# Side-chain choices in a minibinder for a ribosomal subunit interface protein

The target is the ribosomal subunit interface protein from the Parcubacteria group.

Target sequence: MNINIYTKNISLDEPLKIFIEDKIGSLSKFIKGDAVSANVEIGKPSKHHRSGMIFRAEVNLKIGGQILRAESTDLDLRVAITEVKNELQRQIKKFKEKYADLSRKTKK

Starting binder sequence: QPPVEYNEKSMTDDEALRSFRGFFRIMRTGDYSLLDRIESENVRGLAELALVIFAGDDEFIDLDDDDQ

Predicted starting complex, target first:
Amino acid sequence: MNINIYTKNISLDEPLKIFIEDKIGSLSKFIKGDAVSANVEIGKPSKHHRSGMIFRAEVNLKIGGQILRAESTDLDLRVAITEVKNELQRQIKKFKEKYADLSRKTKK
Amino acid sequence: QPPVEYNEKSMTDDEALRSFRGFFRIMRTGDYSLLDRIESENVRGLAELALVIFAGDDEFIDLDDDDQ
């Protein structure tokens, strides 16, 4: 999986980069093909925000000609990233279940 | 062509069925050029999504939740 990371009003240090690559990269276990890329956008509204700082994570997961998208916000950036990963995983699994249902109906 | 945003809520039963039939025909024949014959952009995009997710595997039973 090709993972591109974009930041707004935050720095991308190596531990955070590894965390993102591990979390978003884990979605590859639900996808057997290779034509997969992720655009990860993370950040906060302002560098100078003093109270109630909330981070936003958004991932656009391109699979073939489709984009699966999720976003989340949290006081903890890593929580926001994890919530986005969980939502994308849910969307992939639900699509697979829909096709499994259709397969059972047509194979009969 | 621009990629199509996947929206599970707006996918109709007809679109799902037509995309599945296209996907299945491509899998059975090995002829990926059949994607280009699907006129509906949404149906074609859904069929292409399935081709990448399943990559020729017709076993659709991987339901394990592995968020650890």

Every structure and binding effect described here is computed rather than measured.

## 1. Position 57

Problem: What happens when a binder loop loses a negative charge, through D to N at position 57?

Solution: The candidate outperforms the start in silico and becomes the working design. The aspartate forms a salt bridge with target K32, whereas the asparagine only grazes it, and binder V4 and G45 loosen their contacts with target Q66. These losses do not explain the gain.

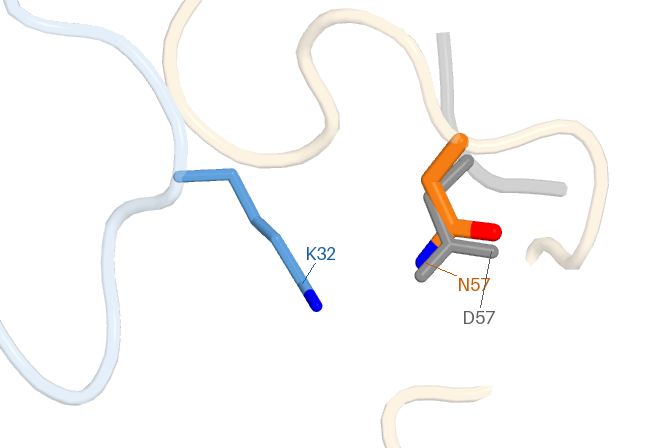
D to N at position 57, with the old side chain in gray, the new one in orange and target K32 in blue. Here and below, any dashes link polar atoms that lie close in one sampled model; the text follows the consensus of the predictions, so the two can differ.

## 2. Positions 45, 52 and 54

Problem: Binder helix 3 takes G to N at position 45, V to N at position 52 and F to D at position 54. How does it fare?

Solution: It comes out far behind in the prediction, with no reliable placement on the target. In the working design, V52 rests against target G33, A35 and I63, and F54 against target K96 and Y99. Polar replacements probably suit this packing poorly, though no single edit can be blamed.

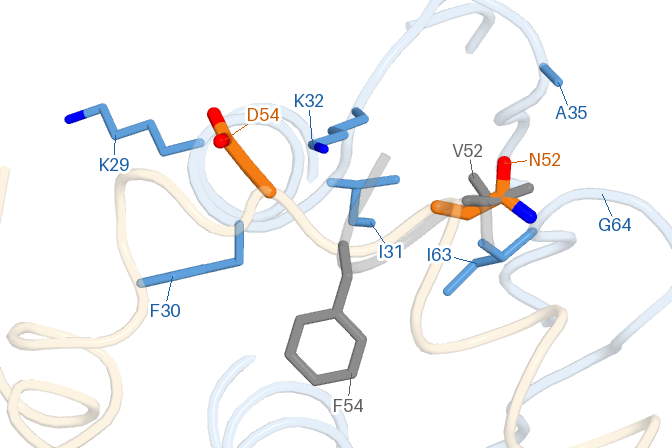
V to N at position 52 and F to D at position 54, near target I31, K32, A35 and I63.

## 3. Position 45

Problem: What about G to S at position 45 alone, in helix 3?

Solution: This candidate is far inferior by the score. The glycine only brushes target Q66, and serine yields no dependable model of the complex. There may be little room for a side chain in this particular design, but the contacts do not establish that.

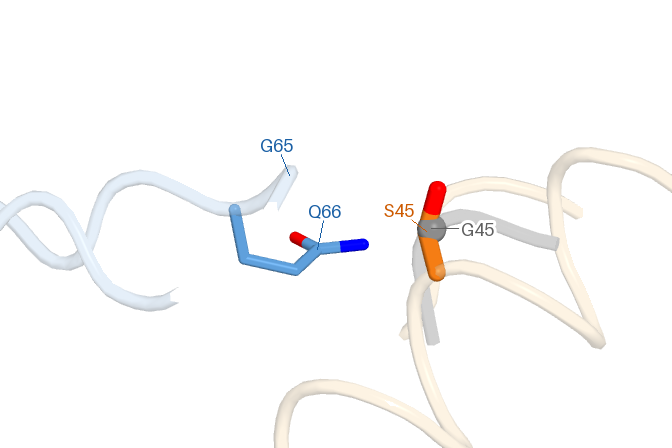
G to S at position 45, beside target G65 and Q66.

## 4. Positions 5, 20 and 53

Problem: What follows from E to W at position 5 in the N-terminal loop, F to M at position 20 in helix 1 and I to E at position 53 in helix 3?

Solution: The candidate underperforms heavily in silico, and its placement is uncertain. In the working design, E5 pairs with target R69, F20 lies across target Y99, L102, S103 and T106, and I53 meets target F95 and K96. Losing a salt bridge, removing a ring or burying a charge could each contribute.

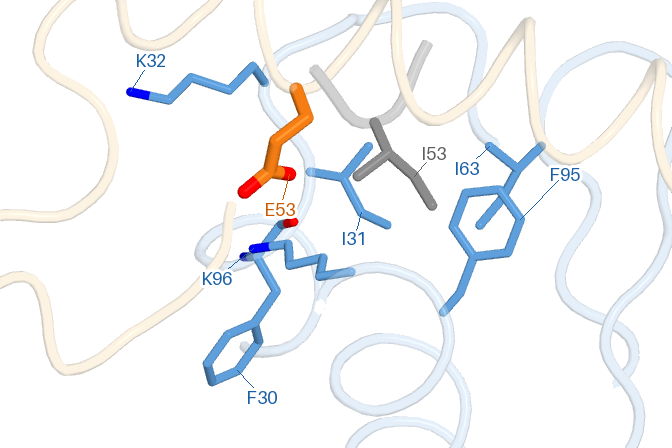
I to E at position 53, overlaid on the earlier design's pose, near target K32, F95 and K96.

## 5. Position 52

Problem: How does a longer nonpolar side chain do in helix 3, with V to M at position 52?

Solution: It is predicted to bind much more weakly. Methionine keeps target A35 and I63 and reaches I31, but its backbone hydrogen bond moves from target G33 to K32, while binder I53 loses its own bond to that lysine. The extra length seems to shift the backbone pairing.

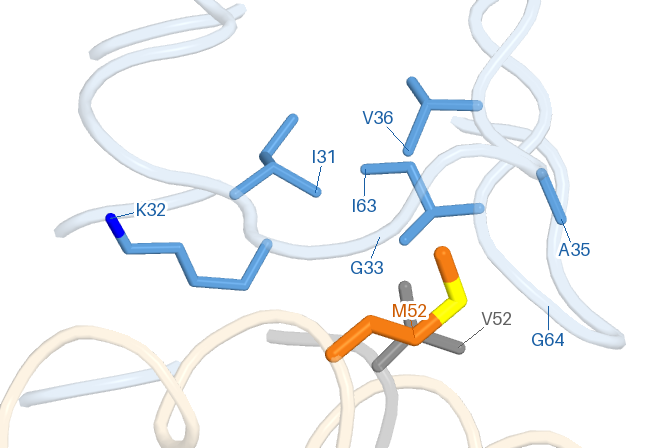
V to M at position 52, among target I31, K32, G33, A35 and I63.

## 6. Position 48

Problem: What does E to L at position 48, also in helix 3, do?

Solution: The prediction puts it far behind. Leucine still touches target G64 but cannot make the glutamate's hydrogen bond to the backbone of target G65. Binder V52 and I53 also lose their backbone bonds to target G33 and K32, suggesting a disturbance that travels along the helix.

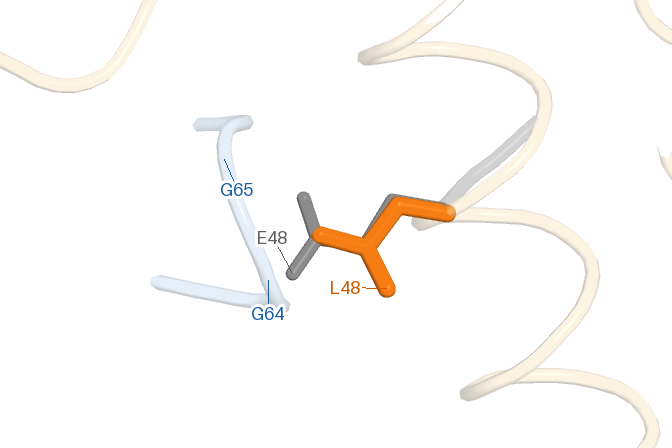
E to L at position 48, next to target G64 and G65.

## 7. Positions 5, 49 and 61

Problem: Two loop edits, E to V at position 5 and I to V at position 61, accompany L to W at position 49 in helix 3. What is the result?

Solution: By the score it is greatly inferior, and no trustworthy complex emerges. Binder L49 sits among target I63, Q66, L68 and F95, where tryptophan may be too bulky. The loop edits also remove the charge that pairs with target R69 and shorten a side chain touching target A100, so the cause remains open.

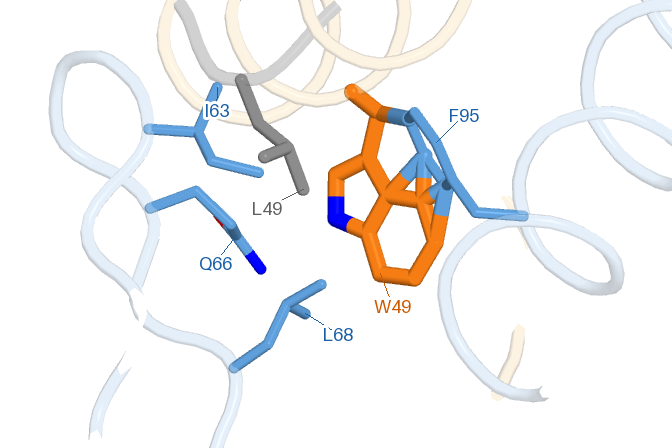
L to W at position 49, among target I63, Q66, L68 and F95.

## 8. Position 4

Problem: How does the N-terminal loop respond to V to Q at position 4?

Solution: The candidate underperforms by a wide margin in silico, with no well-defined binding mode. Binder V4 forms backbone hydrogen bonds with target G65 and I67. Glutamine has the same backbone groups, but beta-branched valine may better hold the extended shape that such pairing needs.

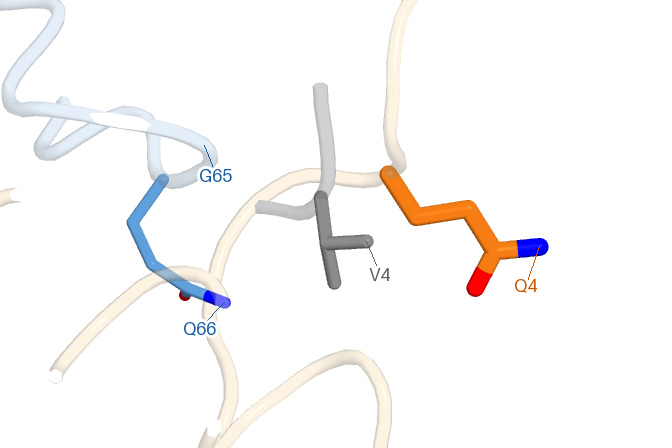
V to Q at position 4, overlaid on the earlier design's pose, beside target G65 and Q66.

## 9. Position 49

Problem: Where does L to M at position 49, in helix 3, leave the binder?

Solution: It is predicted to bind more tightly, and M49 joins N57 in the working design. Methionine touches the same target residues as leucine: I63, Q66, L68 and F95. Its flexible, unbranched chain may fit them more comfortably. Binder P3 also gains contact with target G65 and Q66, and binder N42 gains a hydrogen bond to that glutamine.

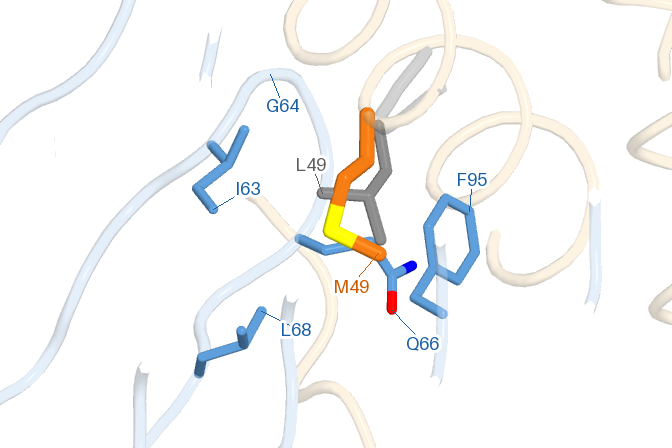
L to M at position 49, with target I63, Q66, L68 and F95.

## 10. Positions 4, 9 and 54

Problem: Take V to P at position 4 and K to D at position 9 in the N-terminal loop, plus F to M at position 54 in helix 3. Which way does the prediction go?

Solution: The candidate comes out behind. Proline, lacking an amide hydrogen, keeps the backbone bond to target I67 but loses the one to G65, a plausible cost. Binder M54 retains the phenylalanine's partners, target K96 and Y99, and position 9 has no lasting contact in either form. The separate effects are unknown.

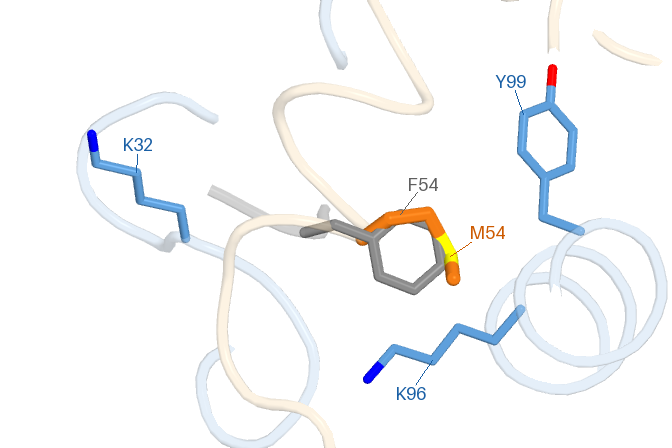
F to M at position 54, near target K32, K96 and Y99.

## 11. Positions 46, 48 and 50

Problem: What if helix 3 carries L to Q at position 46, E to D at position 48 and A to S at position 50?

Solution: Predicted binding is far weaker, and the binder cannot be placed with confidence. In the working design, L46 touches target Q66, E48 lies along target G64 and G65, and A50 sits against target F95 and Y99. Added polarity, a shorter reach or a less stable helix might be responsible.

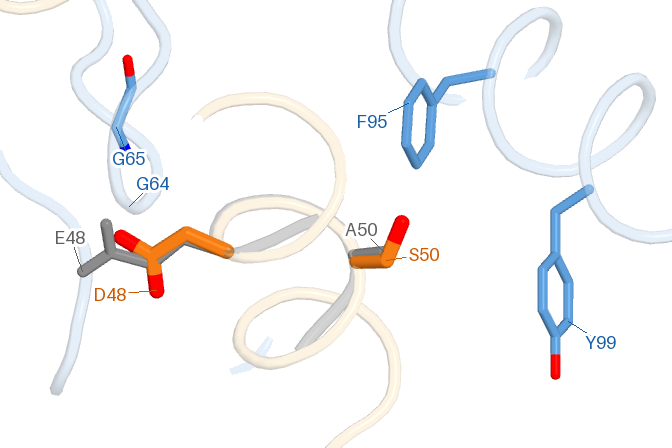
E to D at position 48 and A to S at position 50, with target G64, G65, F95 and Y99.

## 12. Position 46

Problem: What comes of adding a charge to helix 3, with L to E at position 46?

Solution: The candidate is inferior by the score. The side chain leaves target Q66 for F95 and forms a salt bridge with target K98. However, binder D13 loses its bridge to that lysine, and binder P3 loses contact with target G65 and Q66. The new ion pair appears merely to replace an existing one.

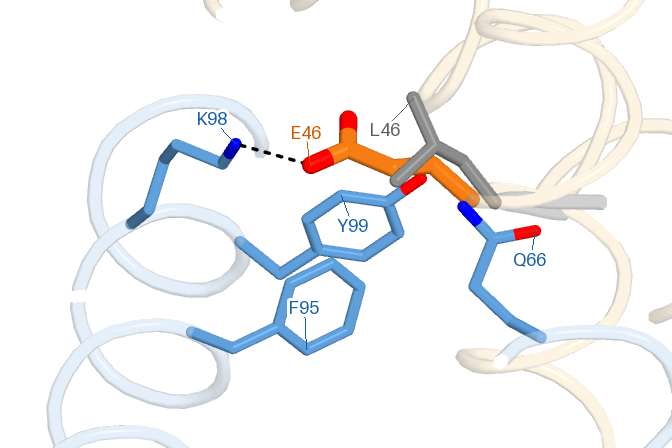
L to E at position 46, near target Q66, F95 and K98.

## 13. Position 48

Problem: How does an aromatic ring fare in helix 3, through E to Y at position 48?

Solution: It falls far behind in the prediction, without a credible bound arrangement. The glutamate lies against target G64 and G65, a loop offering mostly backbone. Taken with the leucine result, this suggests a poor site for bulky, less polar side chains.

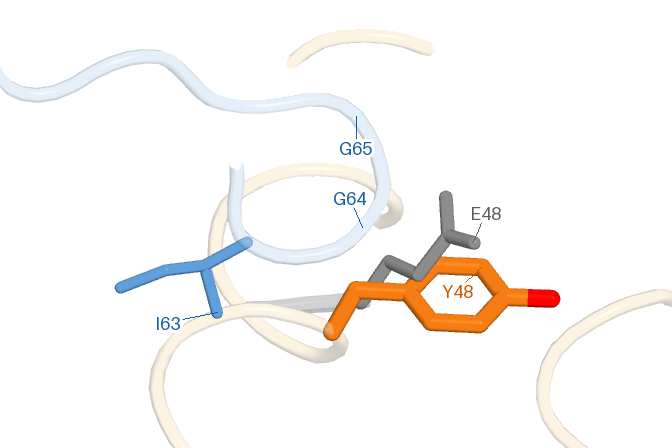
E to Y at position 48, beside target I63, G64 and G65.

## 14. Positions 20, 45 and 46

Problem: Helix 1 takes F to Y at position 20, while helix 3 takes G to D at position 45 and L to R at position 46. What happens?

Solution: In silico, the candidate underperforms severely. Binder Y20 keeps the ring's packing partners but loses the backbone hydrogen bond to target Y99. Binder D45 meets target Q66, and R46 shifts to target F95. As with glutamate at 46, binder D13 loses its bridge to target K98 and binder P3 loses contacts. A charge at 46 may therefore be disruptive, although it is not isolated here.

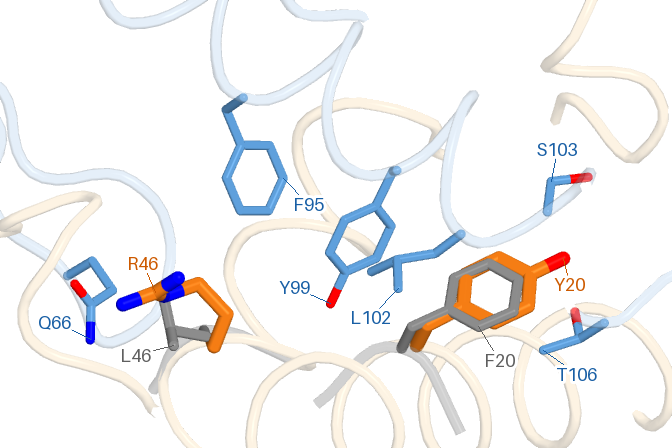
F to Y at position 20 and L to R at position 46, with target Q66, F95, Y99, L102 and T106.

## 15. Positions 5, 24 and 57

Problem: Consider E to M at position 5 and N to D at position 57, both in loops, with F to R at position 24 in helix 1. How do they compare with the working design?

Solution: The candidate comes out ahead in the prediction, and all three edits are carried forward. Where E5 only skims the target in the preceding design, M5 settles against target I67 and R69. Binder R24 hydrogen-bonds to target T106, while the phenylalanine has no stable contact. Position 57 touches target K32 faintly either way. Both new interactions may help, but neither can be credited alone.

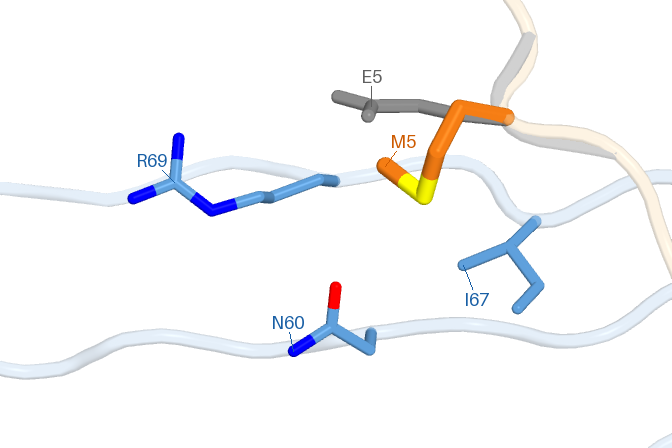
E to M at position 5, near target N60, I67 and R69.

## 16. Position 45

Problem: What does G to S at position 45 do in helix 3 of the present working design?

Solution: It is about level by the score, so glycine stays. Serine turns a glancing contact with target G65 and Q66 into packing and a hydrogen bond to Q66, while binder P3 loses contact with target G65. The contrast with candidate 3 suggests that this edit's cost depends on the surrounding sequence.

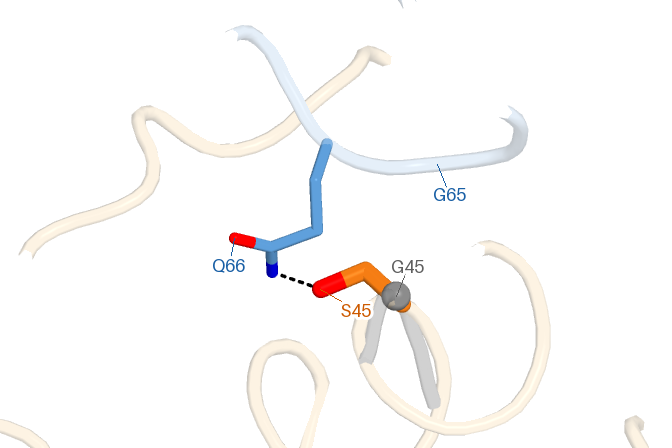
G to S at position 45, with target G65 and Q66.

## What the target wants from a binder

Candidate 15 is the best overall and far outperforms the start in silico. It carries M5, R24 and M49, with position 57 back to aspartate.

Final binder sequence: QPPVMYNEKSMTDDEALRSFRGFRRIMRTGDYSLLDRIESENVRGLAEMALVIFAGDDEFIDLDDDDQ

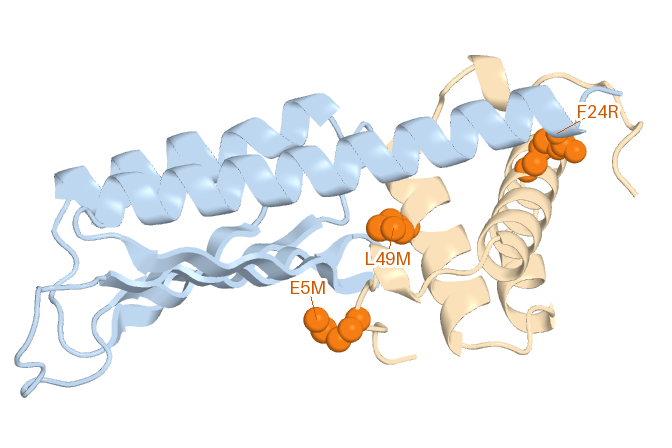
The whole final complex, with the target in pale blue, the binder in pale orange and the side chains that differ from the start as orange spheres.

The predictions favor a nonpolar face on binder helix 3 against target I63, L68, F95 and Y99. It has flexible methionine at 49 and compact valine at 52, alongside A50, I53 and F54, which are edited only in combination. Nearby, they prefer glutamate at 48, leucine at 46 and glycine at 45, with serine tolerated there in one background.

In the N-terminal loop, they favor valine at 4, which joins binder Y6 in backbone pairing around target I67. Helix 1 supplies the F20 ring along target Y99 to T106 and the D13 charge opposite target K98. Binder M5 and R24 are favored as part of a group of edits.

The predictions argue against polar or oversized residues on the nonpolar face, leucine or tyrosine at 48, and charges at 46. They also discourage gaining a contact at the expense of backbone hydrogen bonds to target K32, G33 or G65.